A patch of helix rich in leucine, isoleucine and valine poses a double problem for a binder: greasy side chains need covering, while any polar group buried alongside them needs a new partner in place of water. Here the patch belongs to an anti-sigma factor antagonist from an unclassified Streptomyces, and the binder is a nanobody. Every structure and binding effect below is a prediction from evaluating modelled interfaces, not a measurement.

Target sequence: MAKKETKGTDQAVQAGLLSVVTTVDAGIRVVSPTGEIDQQTSEPLRQALDATAPPGPRVVADMSGVSFMDSTGINILIAAHRDLAEAGGWLRLAAPTGPVLHTIRLVGIDTVIDCHDTLRQALNT

Starting nanobody: EVQLVESGGGVVQPGGSLRLSCVASRIKVSETGTAWYRQTPGNQRDWLATILLLGMKFYADSVKGRFTVSRDNAKNTVYLQMNSLRPEDTALYYCRDSLYDYWGQGTLVTVSS

Numbering runs sequentially along each chain rather than following an antibody scheme. The site comprises helical target residues between Ser71 and Ile78 and between His102 and Val112, plus Gly108 in a loop. Edited residues are always the binder's, and the residues they touch are the target's. Each variant is compared with the parent, the best design so far.

The first variant combines A35S, L53K and L99V. Ala35 in CDR1 rests on target Thr111, Leu53 in CDR2 covers Leu106 and Val107 with a backbone hydrogen bond to the latter, and Leu99 in CDR3 lies against His102, Arg105 and Leu106. The predicted outcome is a wash, so the parent stays. The nanobody docks differently: Ser35 hydrogen-bonds to the Val107 backbone, while Lys53 and Val99 find no steady partner. This tie says little about what the original pose tolerates.

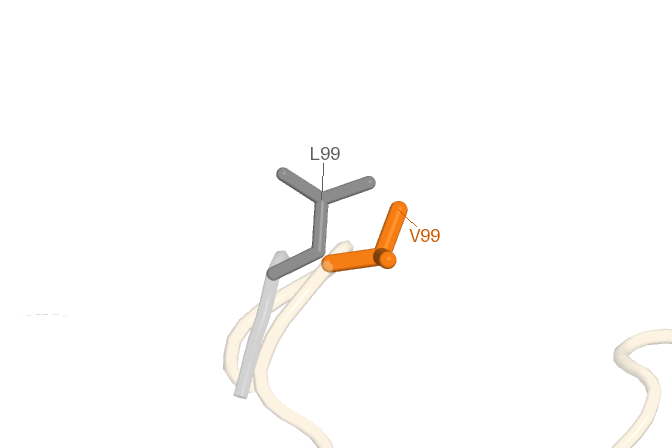
L99V, with the old binder laid onto the new pose, in the close-up colours of gray for old side chains, orange for new and blue for target residues, none of which is near enough to draw here. Only one of the repeated predictions is pictured each time, with dashes for its possible hydrogen bonds; the description keeps to bonds found in a majority of the models.

Next come L53M, R96Y and S98Y. Leu53 sits on Leu106 and Val107, Arg96 grazes Thr111, and Ser98 hydrogen-bonds to the Arg105 backbone. Predicted binding is judged far worse, and no reliable pose emerges. The new rings may crowd the interface, but the edits cannot be separated.

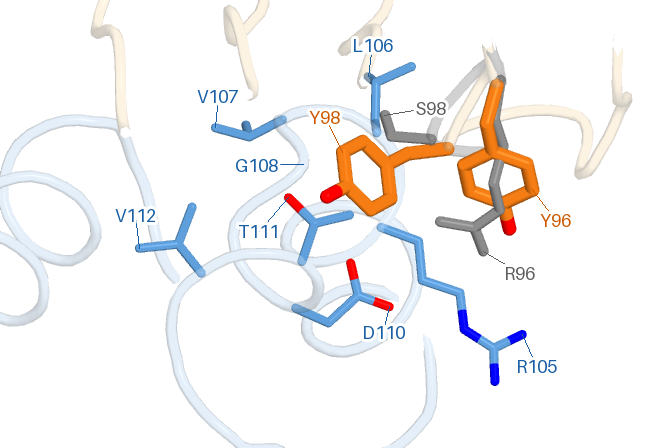
S98Y and R96Y laid onto the parent's pose, near target Arg105, Leu106 and Thr111.

L52F changes a CDR2 leucine that lies across Val107, Gly108 and Ile109. The computed outcome is a steep decline, with no dependable docking. Since glycine has no side chain, a binder can approach closely here, and a rigid ring may fit that space poorly.

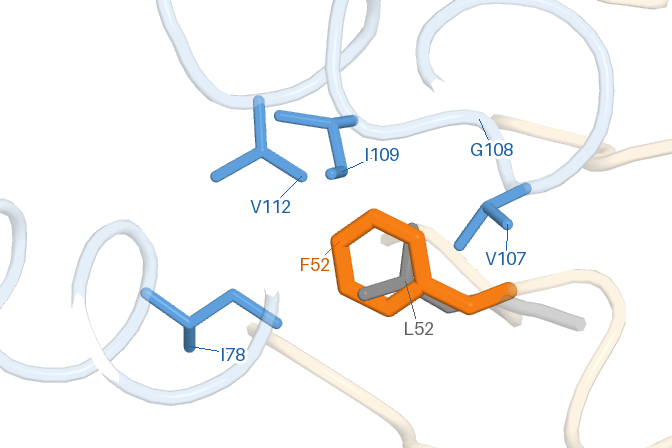
L52F beside target Val107, Gly108 and Ile109.

E31K, G33A and L53I arrive together. Glu31 skims Leu106, Gly33 forms a backbone-to-backbone hydrogen bond with it, and Leu53 makes a similar bond with Val107. The variant shows greatly reduced predicted binding and no settled pose. Added bulk or branching could disturb those close backbone approaches, though no single edit can be blamed.

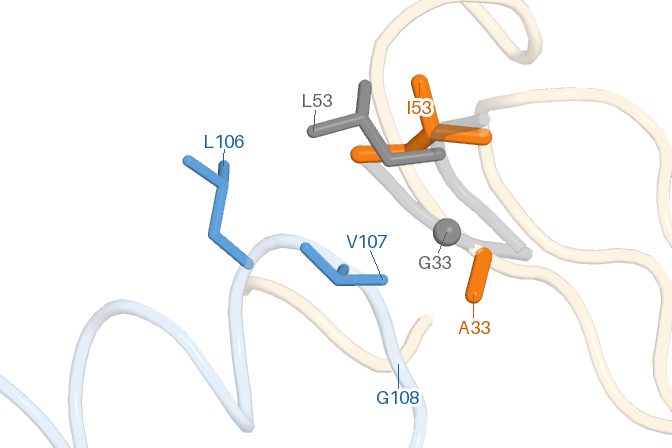
L53I and G33A beside target Leu106, Val107 and Gly108.

L52A shortens the leucine spanning Val107 to Ile109. Here's the takeaway: modelled binding deteriorates sharply, and the pose becomes uncertain. A methyl group probably leaves too much of this surface uncovered. Together with L52F, this suggests a narrow preference for size.

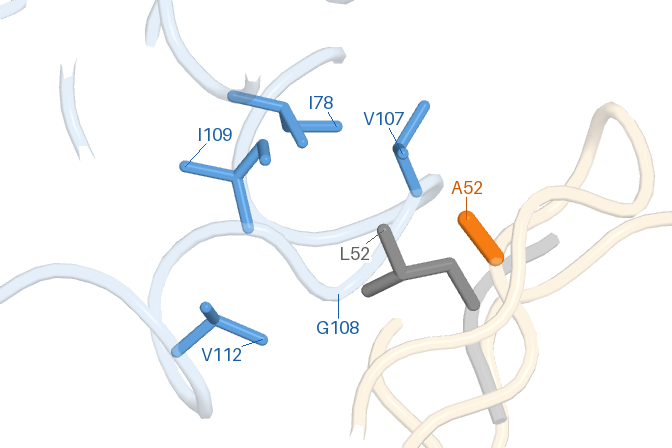
L52A beside target Val107, Gly108 and Ile109.

L99Y replaces the leucine lying against His102, Arg105 and Leu106. The predicted outcome is a gain, and this variant becomes the parent. Tyr99 keeps those neighbours, adding a hydrogen bond to His102 and another, involving backbone, to Arg105. A broad ring with a polar tip plausibly suits this partly greasy, partly polar surface.

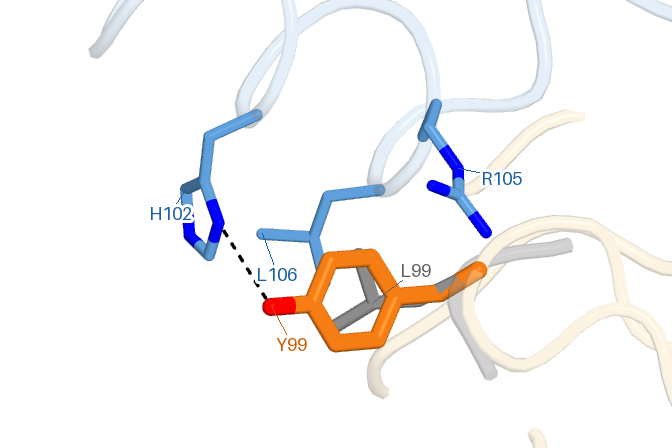
L99Y beside target His102, Arg105 and Leu106.

The next variant carries T32S, F58L and Y99L. Thr32 brushes Leu106, Phe58 in CDR2 covers Ile78 and Val112, and Tyr99 holds the contacts just described. Its computed binding is judged far worse, without a credible pose. Giving up tyrosine presumably costs something, and shrinking Phe58 may uncover nonpolar surface, but their shares are unknown.

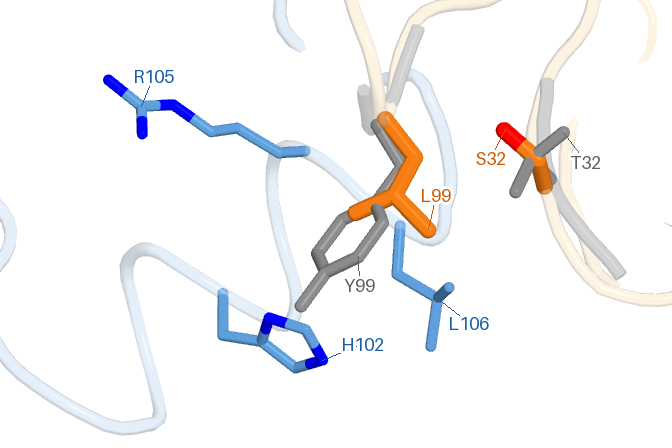
Y99L and T32S near target His102, Arg105 and Leu106.

L54W alters a CDR2 leucine with no steady target contact. The predicted result is a large improvement, and the edit is carried forward. Trp54 settles against Ser71, Ile74 and Val107. Its long, flat indole probably helps by reaching surface that leucine missed, bridging the two parts of the site.

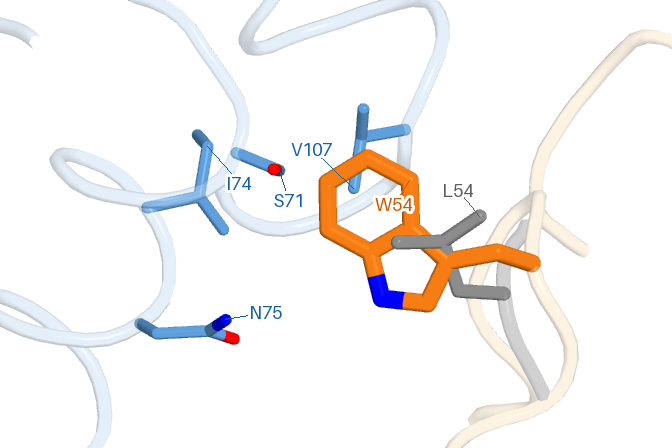
L54W beside target Ser71, Ile74, Asn75 and Val107.

W54T exchanges that tryptophan, resting on Ser71, Ile74 and Val107, for a small polar residue. The variant shows improved predicted binding and becomes the parent. Thr54 has no steady contact, although binder Phe58 now reaches target Arg82. The binder may settle a little differently, but the contacts do not really explain the gain, and they caution against treating the indole as essential.

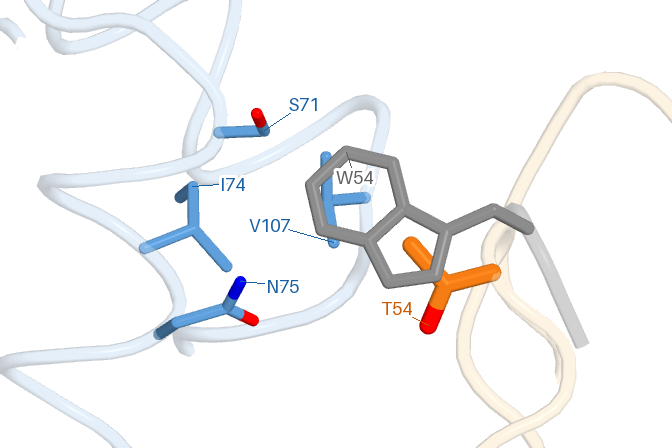
W54T beside target Ser71, Ile74, Asn75 and Val107.

Y99S removes the ring that lies on His102, Arg105 and Leu106 and hydrogen-bonds to His102. Computed binding deteriorates, so tyrosine stays. Ser99 touches only Leu106. It retains a hydroxyl but apparently lacks the reach and breadth to use this surface.

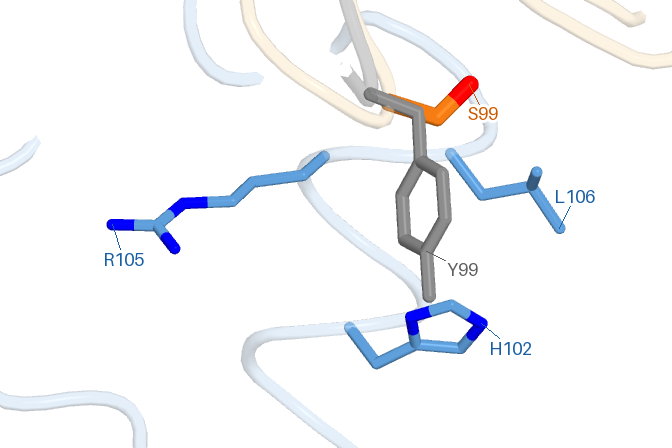
Y99S beside target His102, Arg105 and Leu106.

T54W, M56E and K57P together rework CDR2. Thr54 has no regular partner, Met56 leans on Ile78, and Lys57 just reaches Arg82. The predicted outcome is a gain, and all three edits pass into the parent. Trp54 covers Ile74 and Val107, Glu56 lightly touches Asn75 and Ile78, and Pro57 makes no lasting contact. Proline may stiffen the loop, and trading lysine away while adding glutamate could suit the nearby positive Arg82. Because tryptophan earlier lost to threonine, the credit belongs to the combination.

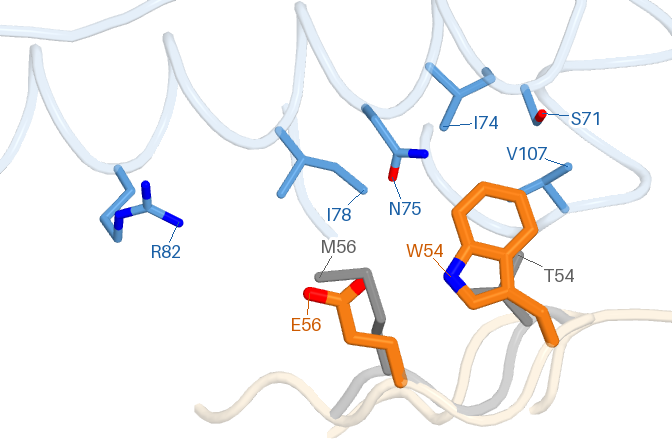
T54W and M56E near target Ile74, Asn75, Ile78, Arg82 and Val107.

L52I moves the branch point of the leucine on Val107, Gly108 and Ile109. Modelled binding is judged about equivalent, and the parent keeps leucine. Ile52 packs only against Val107, so matching aliphatic volume may matter more than preserving each contact.

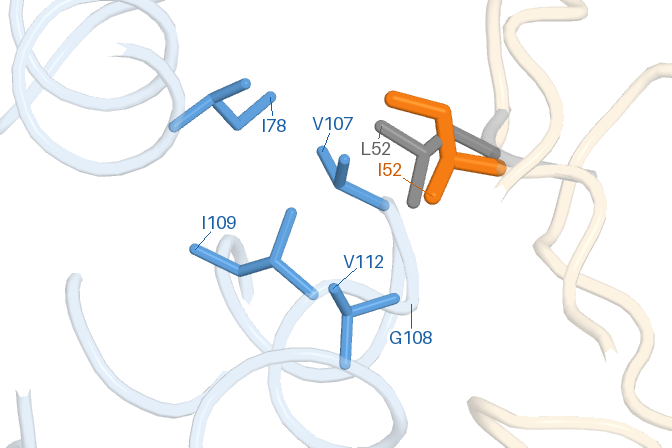
L52I beside target Val107, Gly108 and Ile109.

E56H replaces the glutamate at the fringe of Asn75 and Ile78. The predicted outcome is a decline. His56 makes no steady contact. Glutamate's charge or flexible reach may be useful, although such faint contacts cannot establish why.

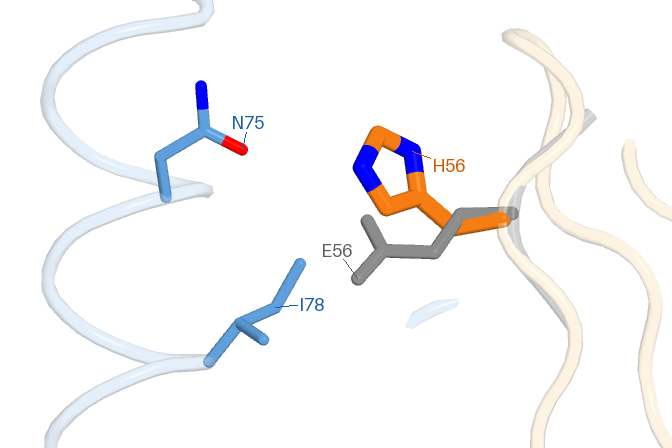
E56H beside target Asn75 and Ile78.

S98Y, now made alone, changes the serine bonded to the Arg105 backbone. The variant shows much reduced predicted binding, with no trustworthy pose. Serine's hydroxyl sits close to its own main chain, whereas tyrosine's lies beyond a ring, so the edit probably both breaks the bond and crowds the target.

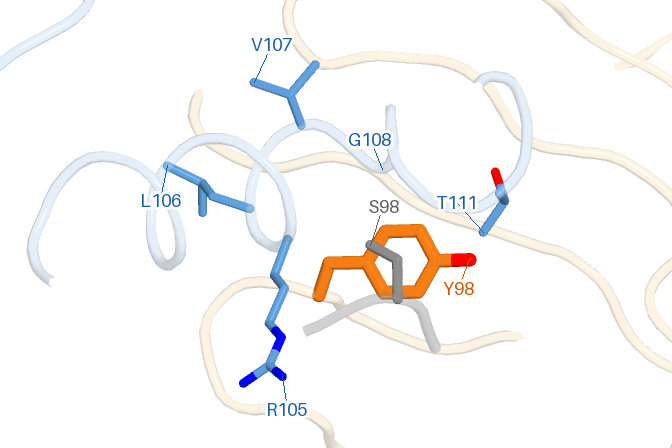
S98Y near target Arg105, Leu106, Gly108 and Thr111.

G33I, W54V and Y99V each introduce a beta-branched side chain. Gly33 bonds to the Leu106 backbone, Trp54 covers Ile74 and Val107, and Tyr99 lies along His102, Arg105 and Leu106. Computed binding deteriorates severely, and no clear pose remains. Crowding at position 33 and lost ring packing are plausible causes that this variant cannot tell apart.

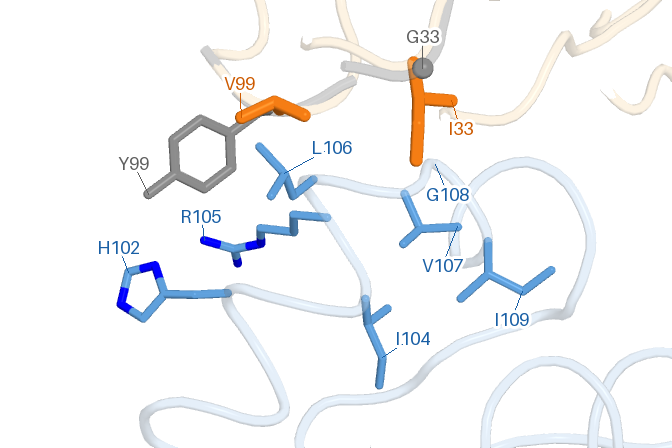
Y99V and G33I laid onto the parent's pose, near target His102, Arg105 and Leu106.

Another variant joins L53Y, E56D and S98G. Leu53 covers Leu106 and Val107, Glu56 grazes Asn75 and Ile78, and Ser98 bonds to the Arg105 backbone. The predicted outcome is a heavy loss. Tyr53 keeps the packing and backbone bond with Val107 but leaves Leu106, Asp56 loses touch, and Gly98 merely brushes Arg105. Binder Thr32 now packs against Leu106, which apparently cannot offset the combined losses.

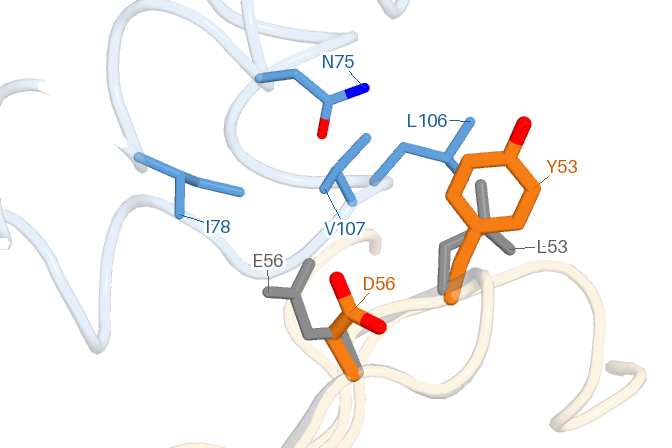
L53Y and E56D near target Asn75, Ile78, Leu106 and Val107.

L52F returns in the current parent, where Leu52 still spans Val107 to Ile109. Its predicted binding is judged worse. This time a pose holds: Phe52 keeps those neighbours and adds Ile78 and Val112, while binder Trp47 reaches target Val112 and binder Phe58 reaches target His81. More contact need not mean better fit, and the ring may be nudging the interface out of register.

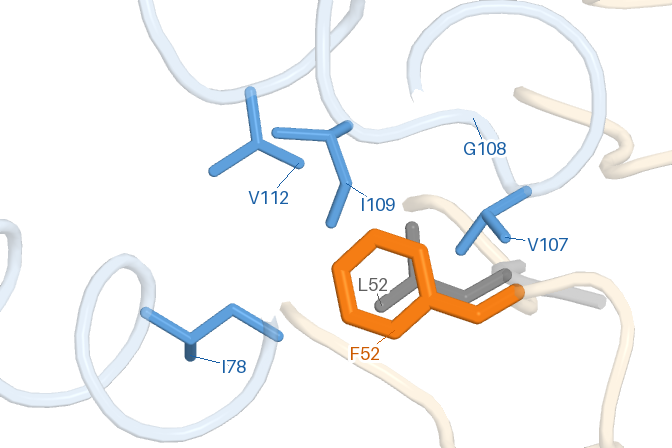
L52F beside target Ile78, Val107, Gly108, Ile109 and Val112.

G33F puts a ring on the glycine whose backbone bonds to Leu106. The computed outcome is a steep decline, with no stable placement. Backbones this close probably leave little room for a side chain, consistent with the variants containing G33A and G33I.

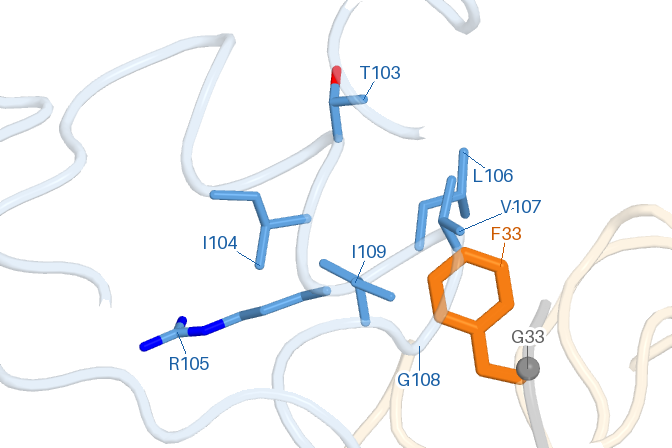
G33F laid onto the parent's pose, near target Arg105, Leu106, Val107 and Gly108.

T50G strips the side chain from a CDR2 threonine that hydrogen-bonds to Thr111 and packs against Val112. The variant shows greatly reduced predicted binding and no convincing pose. Glycine offers neither the hydroxyl nor the methyl that likely serve these neighbours, and it may also loosen the binder's strand.

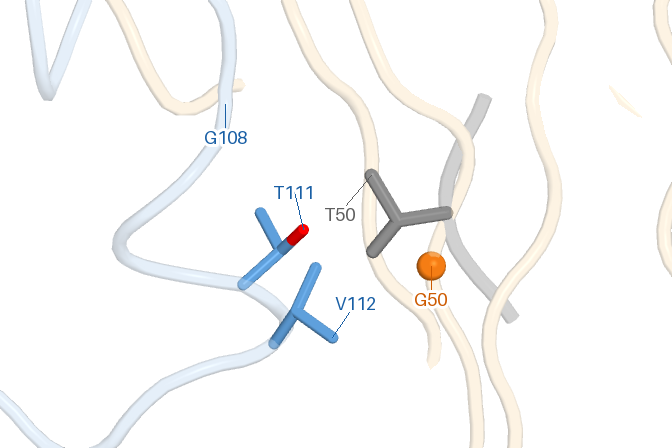
T50G beside target Gly108, Thr111 and Val112.

The best design overall carries L54W, M56E, K57P and L99Y. Its modelled interface is confident, and its predicted binding is far better than the starting nanobody's.

Final nanobody: EVQLVESGGGVVQPGGSLRLSCVASRIKVSETGTAWYRQTPGNQRDWLATILLWGEPFYADSVKGRFTVSRDNAKNTVYLQMNSLRPEDTALYYCRDSYYDYWGQGTLVTVSS

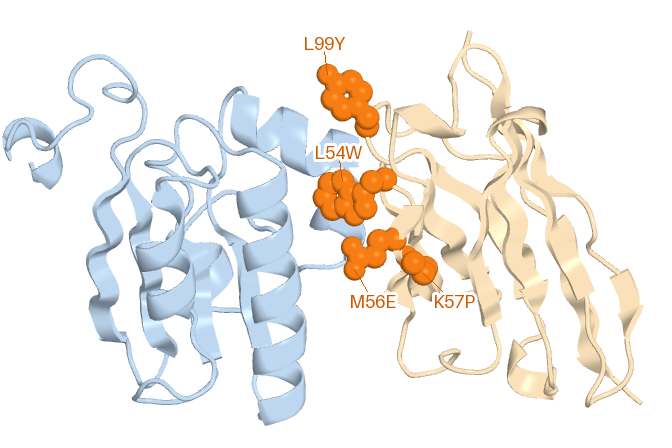
The whole final complex, with the target pale blue, the binder pale orange and side chains that differ from the start as orange spheres.

The predictions favor a close fit along target Arg105 to Val112. On the binder, that means glycine at 33 against the Leu106 backbone, a small hydrogen-bonding serine at 98 for the Arg105 backbone, threonine at 50 for Thr111 and Val112, and leucine or isoleucine at 52. Leu53, bonded to the Val107 backbone, Ala35 on Thr111, and Phe58 over Ile78 and Val112 also carry the interface, though none is edited alone.

Larger side chains are favored toward the edges. Binder Tyr99 covers target His102, Arg105 and Leu106, even though its hydrogen bonds do not persist in the final model. Binder Trp54 covers target Ile74 and Val107 in the company of Glu56 and Pro57, although threonine does better at 54 without them. The predictions disfavor rings at binder positions 33, 52 and 98, histidine at 56, and cutting back the side chains at 50, 52 or 99.